# Minibinder design against human sex hormone-binding globulin

The target is the laminin G-like domain of human sex hormone-binding globulin.

Target sequence: GIFLPPGTQAEFNLRDIPQPHAEPWAFSLDLGLKQAAGSGHLLALGTPENPSWLSLHLQDQKVVLSSGSGPGLDLPLVLGLPLQLKLSMSRVVLSQGSKMKALALPPLGLAPLLNLWAKPQGRLFLGALPGEDSSTSFCLNGLWAQGQRLDVDQALNRSHEIWTHSC

Starting binder sequence: GKEVAREILKEFEELIDYIEDPEDREKLREYYEVVKYVFAQAESEDEFEFIAKRARNVLDVFRRRNQ

Folding the sequences together gives this model.
Amino acid sequence: GIFLPPGTQAEFNLRDIPQPHAEPWAFSLDLGLKQAAGSGHLLALGTPENPSWLSLHLQDQKVVLSSGSGPGLDLPLVLGLPLQLKLSMSRVVLSQGSKMKALALPPLGLAPLLNLWAKPQGRLFLGALPGEDSSTSFCLNGLWAQGQRLDVDQALNRSHEIWTHSC
Amino acid sequence: GKEVAREILKEFEELIDYIEDPEDREKLREYYEVVKYVFAQAESEDEFEFIAKRARNVLDVFRRRNQ
């Protein structure tokens, strides 16, 4: 796996992530965590100026899904089980194994995601956000967006302290 | 640009009128409103082209489901 020490980050262009044809504009993320400790961001969608339009962070041994405009979702973290985030026209679903929680989206709820994808500065952020006092460290077994494995070695603005093949 | 956006929005309107299944009509109408809103926010030709590609994907999916 890939180890992210506290305060480290990597970025991916959202435009490089393919859109599946089976369900238009559905967005899915799958995160494989082998280790995780501390508090701070695991993953976020946004821009450099507004990096956490939608985010997953670790707090008190829970994974917390937050948006900029409303209440979030949380689940107890269970290492070794895939953590899944899915967005569709009507809802956001956070799931792990047989446990799931969902949040309904308002009308036009996918518009911010499509806007984000249309902009050249749209990003998927992995790890700490700029200026965050993050104590989170984690071992990434894998990260998939739209079923495509993201390669941290091809990331933008990748912290040098991230170790491939170390966990 | 704006001319491509207008053409795509017209395609949505025509397909919405064509679809007989109420559930698919309503879903397509929801996508139509998002596309219309997002085109109005676009600021560059590159953004227009990207949105157009995503919108055509929606049209393709719903056309296949209603043949």

Every structure and binding outcome described here comes from computational prediction, and none has been measured.

Round 1. E47Y, R54V and V61S together are predicted to diminish binding relative to the starting design, which remains the baseline. All three replace contact residues on binder helix 3. Glu47 forms a salt bridge with target Lys119, Arg54 lies against target Gln19, Trp25 and Leu114, and Val61 rests on target Pro24. The mutant cannot be placed reliably on the target, so the loss of these interactions is only a plausible explanation.

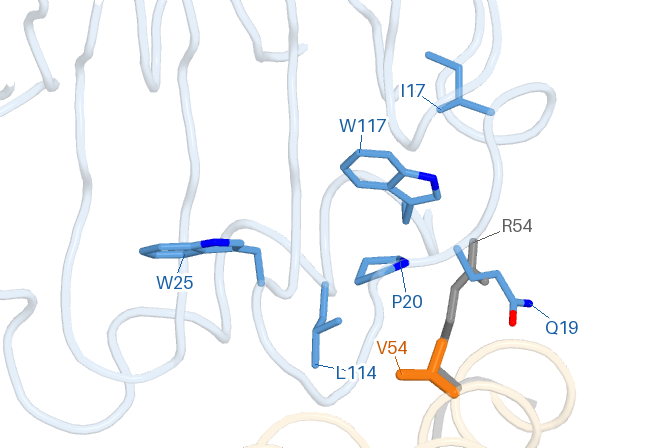
R54V near target Gln19, Trp25 and Leu114, with the old side chain in gray, the new one in orange and target residues in blue. In every panel, a dashed line is a polar contact in that particular model; the text follows the consensus of the predictions, so the two can differ.

Round 2. With F12Y, E43D and R54F, predicted affinity rises sharply, and this design becomes the baseline. Binder Phe54 keeps the arginine's contact with target Leu114 but trades Gln19 and Trp25 for Pro20 and His21, whose rings suit an aromatic neighbor. Asp43, in a binder loop, gains a salt bridge to target Lys119, while position 12 makes no lasting contact. Binder Tyr31 leaves target Pro24 and Trp25 to hydrogen-bond with Glu23, which also pairs with binder Lys27. The gain belongs to the three mutations as a set.

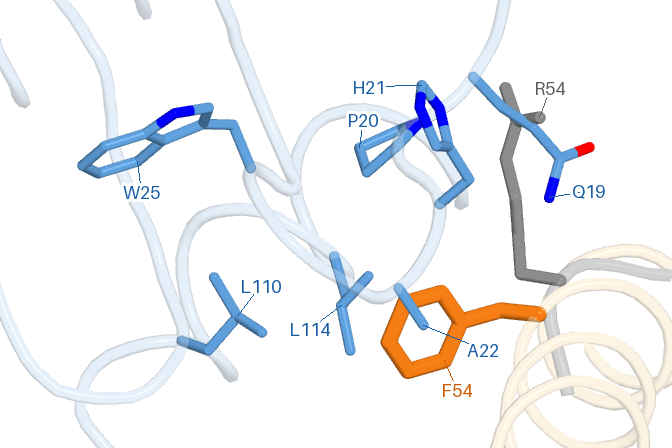
R54F beside target Pro20, His21, Trp25 and Leu114.

Round 3. D46E, F50V and F54R are expected to reduce affinity greatly and are not kept. The binder shifts, with Arg54 and Tyr31 returning to target Trp25, and Lys27 and Tyr31 releasing target Glu23. Binder Val50 reaches target Ala118 but not Gln19 or Trp117, while Glu46 preserves the salt bridge to target Arg15. Undoing much of the round 2 arrangement is the likely cost, despite the hydrogen bonds that Arg54 gains.

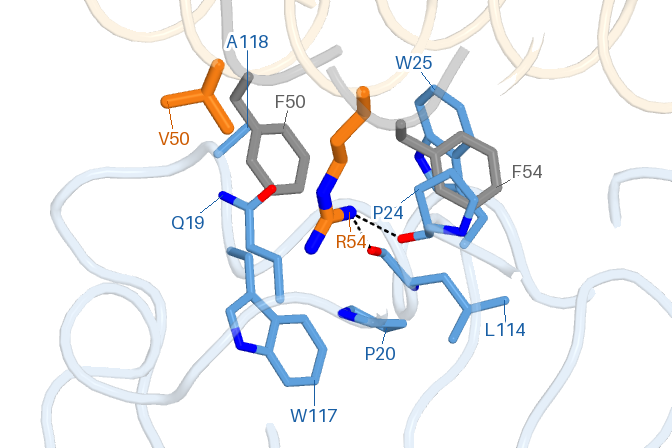
F54R and F50V with target Gln19, Trp25, Leu114 and Ala118.

Round 4. After E33V, E47L and F54W, predicted binding is much reduced, and the baseline stands. Binder Trp54 still meets target Leu114 and hydrogen-bonds to the His21 backbone, but loses the close fit against Pro20 and His21. Leu47 has no charge to pair with target Lys119, and the bridge from binder Asp43 disappears too. Position 33 only grazes target Leu108 either way. The larger ring, the lost charge pairs or both could be responsible.

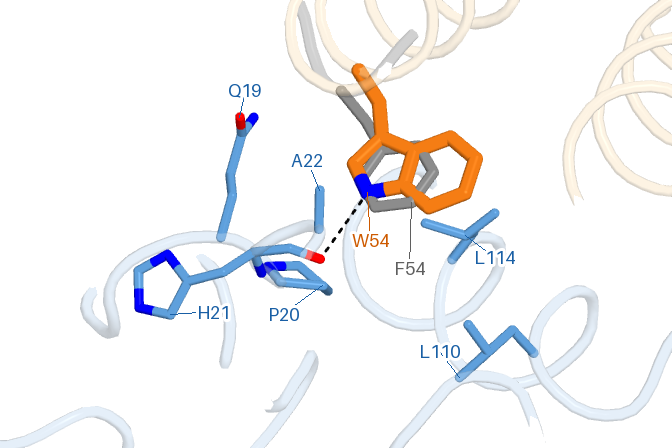
F54W among target Pro20, His21 and Leu114.

Round 5. V58A alone is predicted to boost binding and joins the baseline. On binder helix 3, Val58 presses against target Ala22, whereas alanine hardly reaches it. Binder Phe50 also loses contact with target Trp117, so the contacts do not explain the gain. One possibility is that a smaller side chain lets this target loop settle more comfortably. Alanine also favors a helix more than valine does.

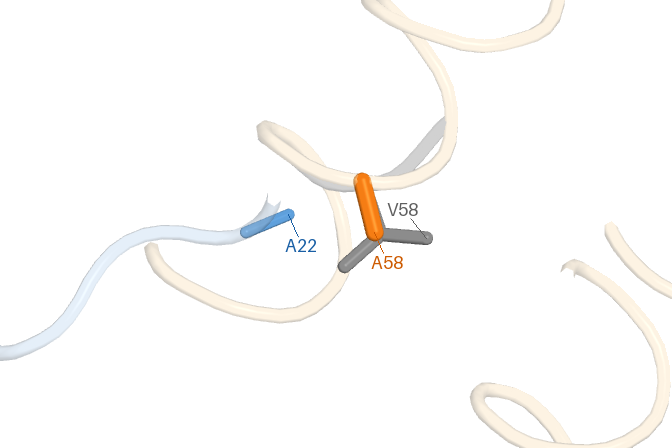
V58A next to target Ala22.

Round 6. Y37L, Q41L and F50A are expected to enhance affinity slightly, and all are carried forward. Binder Ala50 sits against target Ala118, where phenylalanine reached Arg15 and Gln19. Leu37 has less contact with target Leu108 and Ala111 than tyrosine had, and Leu41 retains a backbone hydrogen bond to target Lys119. Binder Glu33 and Val38 newly meet target Leu108 and Asn115, respectively, suggesting that trimming bulky side chains lets their neighbors approach.

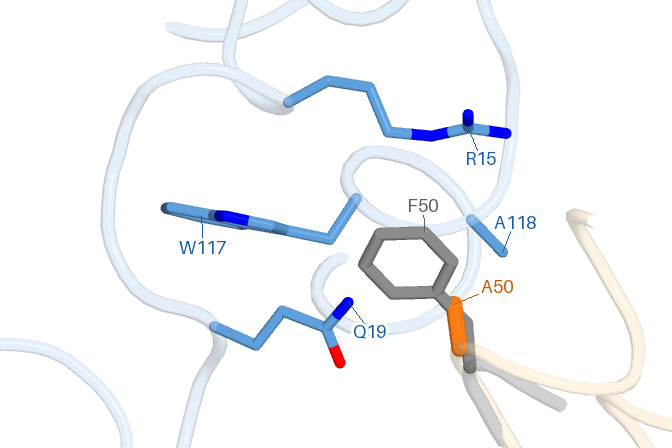
F50A with target Arg15, Gln19, Trp117 and Ala118.

Round 7. A50S leaves predicted binding essentially unchanged, so the baseline keeps alanine. Binder Ser50 stays against target Ala118 and adds a hydrogen bond to Gln19, while binder Glu33 loses target Leu108. The new bond may only repay the cost of taking a hydroxyl out of water. Either small side chain appears to fit here.

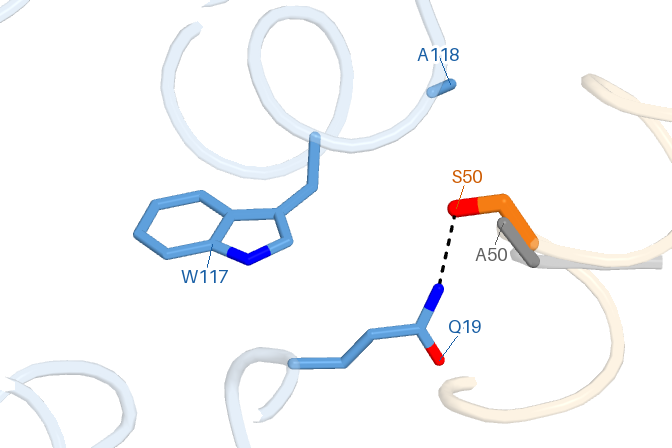
A50S beside target Gln19, Trp117 and Ala118.

Round 8. With Y12F, L41Q and D43E, all reversions, predicted affinity holds about level, and the baseline is retained. Binder Glu43 loses the salt bridge to target Lys119. Gln41 keeps its bond to that lysine, as expected for an interaction made through the backbone, and position 12 still has no stable partner. Undoing two of the round 2 mutations at little cost points indirectly to R54F as the main source of that gain.

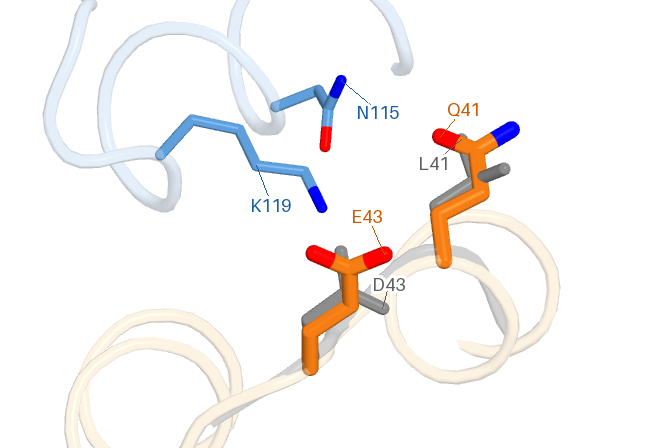
L41Q and D43E near target Asn115 and Lys119.

Round 9. D46W makes no appreciable difference to predicted binding and is not adopted. Asp46, on binder helix 3, has only marginal contact with target Arg15 in this baseline, whereas tryptophan lies against it. Aromatic rings can pair well with arginine, but this contact may be too exposed to add much.

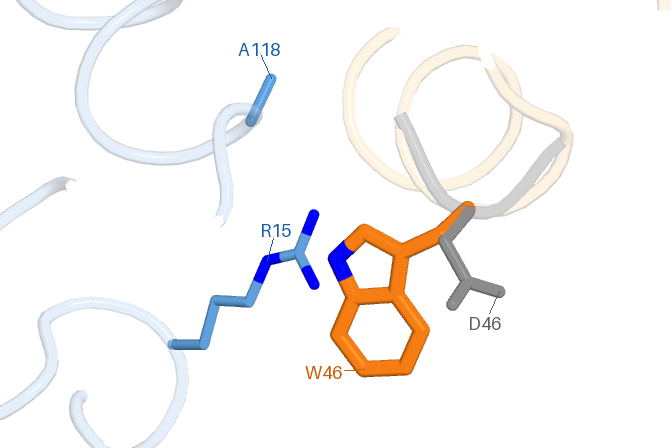
D46W with target Arg15 and Ala118.

Round 10. E20K, V34A and F54R are predicted to diminish binding severely and are discarded. In the baseline, binder Val34 fills a nonpolar patch of target Met89, Leu108 and Ala111, and Phe54 nestles among target Pro20, His21, Ala22 and Leu114. Binder Glu20 lies in a loop with no persistent target contact. The mutant has no dependable modelled position, but weakening both hydrophobic sites at once is a reasonable explanation.

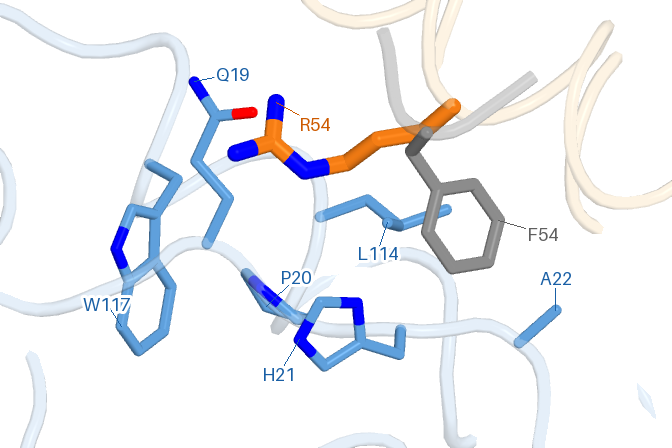
F54R among target Pro20, His21, Ala22 and Leu114.

Round 11. With Y31W, E47D and F62K, predicted affinity falls steeply, leaving the baseline in place. Binder Trp31 gains target His21 and Leu114 but loses tyrosine's hydrogen bond to Glu23. Lys62 only brushes that glutamate, where phenylalanine lay against it, and the salt bridge from binder Lys27 breaks. Asp47 still pairs with target Lys119 and adds Arg15, though it leaves Ala118. The loosened hold on target Glu23 seems the likeliest cause.

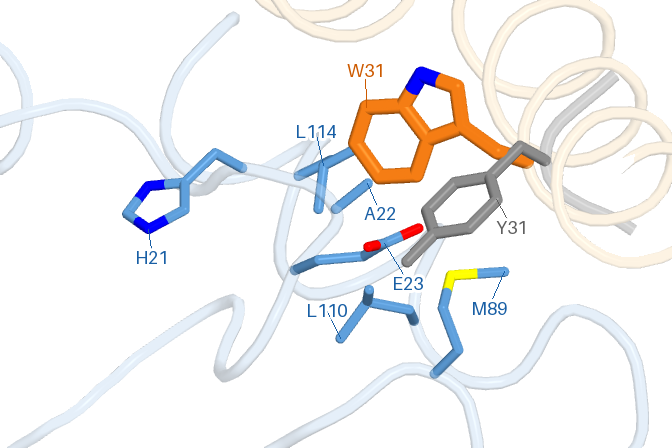
Y31W near target His21, Ala22, Glu23 and Met89.

Round 12. V38F, L41D and F54R are expected to reduce affinity by a wide margin, and none is kept. Binder Val38 normally fits against Ala111, Leu114 and Asn115 on a target helix, where phenylalanine may be too large. Asp41 adds a charge where the binder backbone bonds to target Lys119, and Arg54 removes the ring beside target Pro20 and His21. The mutant's placement is too uncertain to show its new contacts.

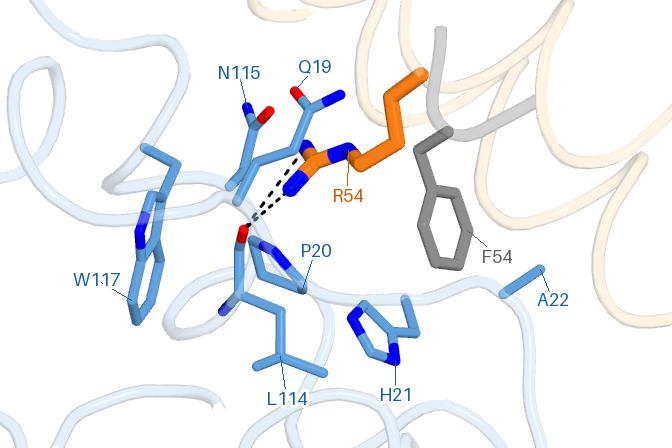
F54R with target Pro20, His21, Leu114 and Asn115.

Round 13. After L41Q, A50F and F54R, predicted binding is greatly reduced, and the baseline holds. Binder Arg54 turns to target Gln19 and Trp117, Phe50 meets target Arg15, and Gln41 adds a hydrogen bond to target Asn115. The binder shifts, bringing Tyr31 onto target Trp25 and separating Lys27 from target Glu23, much as in round 3. Gln41 and Phe50 were both present in the round 5 baseline, so Arg54 is the leading suspect.

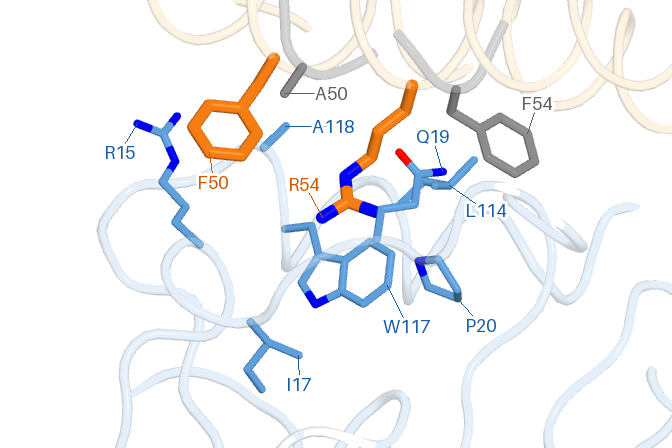
F54R and A50F beside target Arg15, Gln19, Leu114 and Trp117.

Round 14. D17P, V34L and R64E leave predicted affinity about where it was and are not carried forward. Binder Leu34 keeps target Met89, Leu108 and Ala111 and extends to Leu110 and Leu114. Positions 17 and 64 stay off the interface. Binder Leu37 and Asp46 gain contacts, but Glu30, Glu33 and Val38 lose theirs with target Met89, Leu108 and Asn115, respectively. The gains and losses may simply cancel.

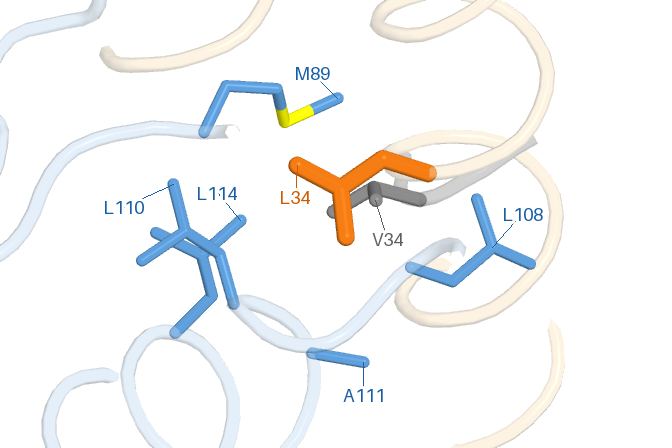
V34L among target Met89, Leu108, Leu110, Ala111 and Leu114.

Round 15. Y31H, E47W and F54I bring a large fall in predicted affinity and are set aside. They replace the binder tyrosine that hydrogen-bonds to target Glu23, the glutamate that pairs with target Lys119, and the ring between target Pro20 and Leu114. Histidine has a shorter reach, tryptophan is uncharged, and isoleucine lacks a flat face. No trustworthy arrangement emerges for the complex, and any of these changes could contribute.

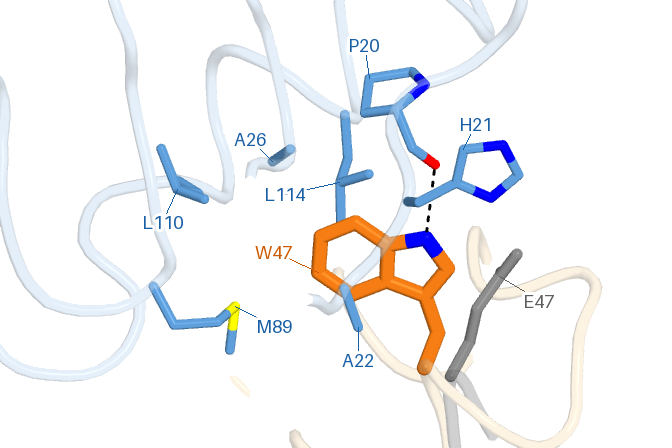
E47W, with the old binder overlaid on the new pose, shown with target Pro20, His21, Met89 and Leu114.

Round 16. N57L on its own is predicted to diminish binding strongly, so asparagine stays. On binder helix 3, Asn57 hydrogen-bonds to the backbone of target Ala22. Leucine is similar in size but cannot make that bond, and it only skims target Gln19, Pro20 and Ala22. Binder Lys27 loses its salt bridge to target Glu23, and Tyr31 no longer lies closely against that residue. The asparagine probably holds the target loop in position for these other partners.

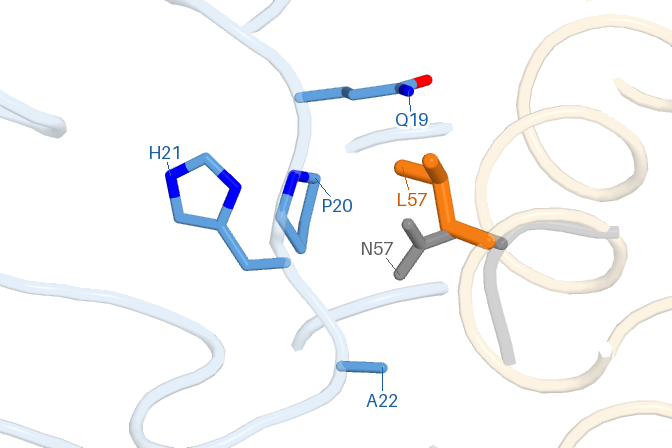
N57L beside target Gln19, Pro20, His21 and Ala22.

Round 17. With V34L, A52E and A58I, predicted binding is sharply reduced, and the baseline is unchanged. Binder Leu34 gains target Leu110 and Leu114 but leaves Leu108, while Tyr31 loses its close fit with target Glu23. Ile58 scarcely meets target Ala22, and position 52 has no regular target partner, so the contacts offer little explanation. Since V34L was tolerated in round 14, suspicion falls on bulk at 58, consistent with round 5, or on Glu52 disturbing the binder's own fold.

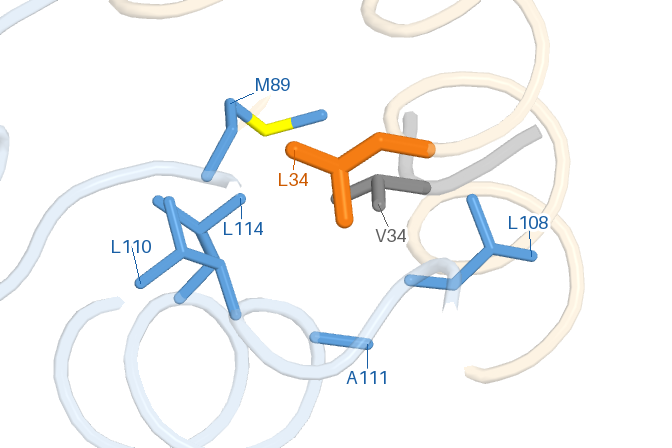
V34L with target Met89, Leu108, Leu110 and Leu114.

The best design overall is the round 6 baseline, which carries F12Y, Y37L, Q41L, E43D, F50A, R54F and V58A. Its predicted binding is greatly improved over the start, and its interface is modelled with confidence.

Final binder sequence: GKEVAREILKEYEELIDYIEDPEDREKLREYYEVVKLVFALADSEDEFEAIAKFARNALDVFRRRNQ

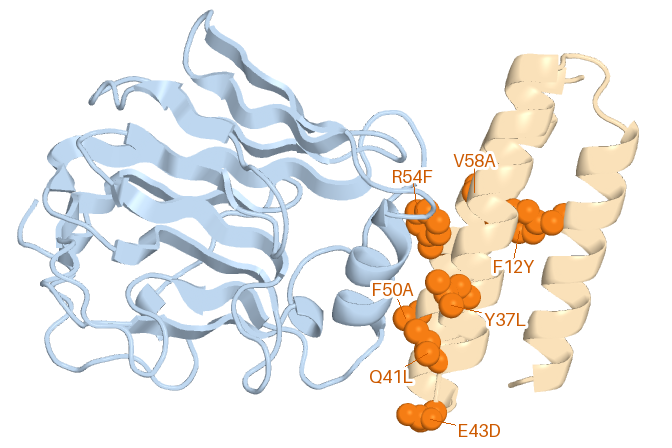
The whole final complex, with the target in pale blue, the binder in pale orange and side chains that differ from the start as orange spheres.

The predictions favor a binder that grips the target loop from Pro20 to Glu23. That means phenylalanine at binder position 54, between the loop and target Leu114, and asparagine at 57 to bond with the target Ala22 backbone. Alanine is preferred to valine at 58. Binder Lys27, Tyr31, Val61, Phe62 and Arg65 surround target Glu23 with positive charges, a hydrogen-bond donor and nonpolar surface.

Beyond the loop, the favored designs place modest aliphatic side chains at binder positions 34 and 38, over target Met89, Leu108, Ala111 and Leu114. They have an acid at 47 for target Lys119, and Ile51 and a small residue at 50 against target Ala118. These preferences are less certain, since they rest mostly on combined mutations or on contacts alone. Binder positions 12, 41, 43 and 46 tolerate some variation.

The predictions argue against a nonpolar replacement for binder Asn57 and against changes that loosen the hold on target Glu23. They also disfavor every tested combination that replaces binder Phe54, whether with arginine, tryptophan or isoleucine. Extra contacts at 34, 46 or 50 bring no predicted gain in the designs tried, so preserving the fit around the target loop comes first.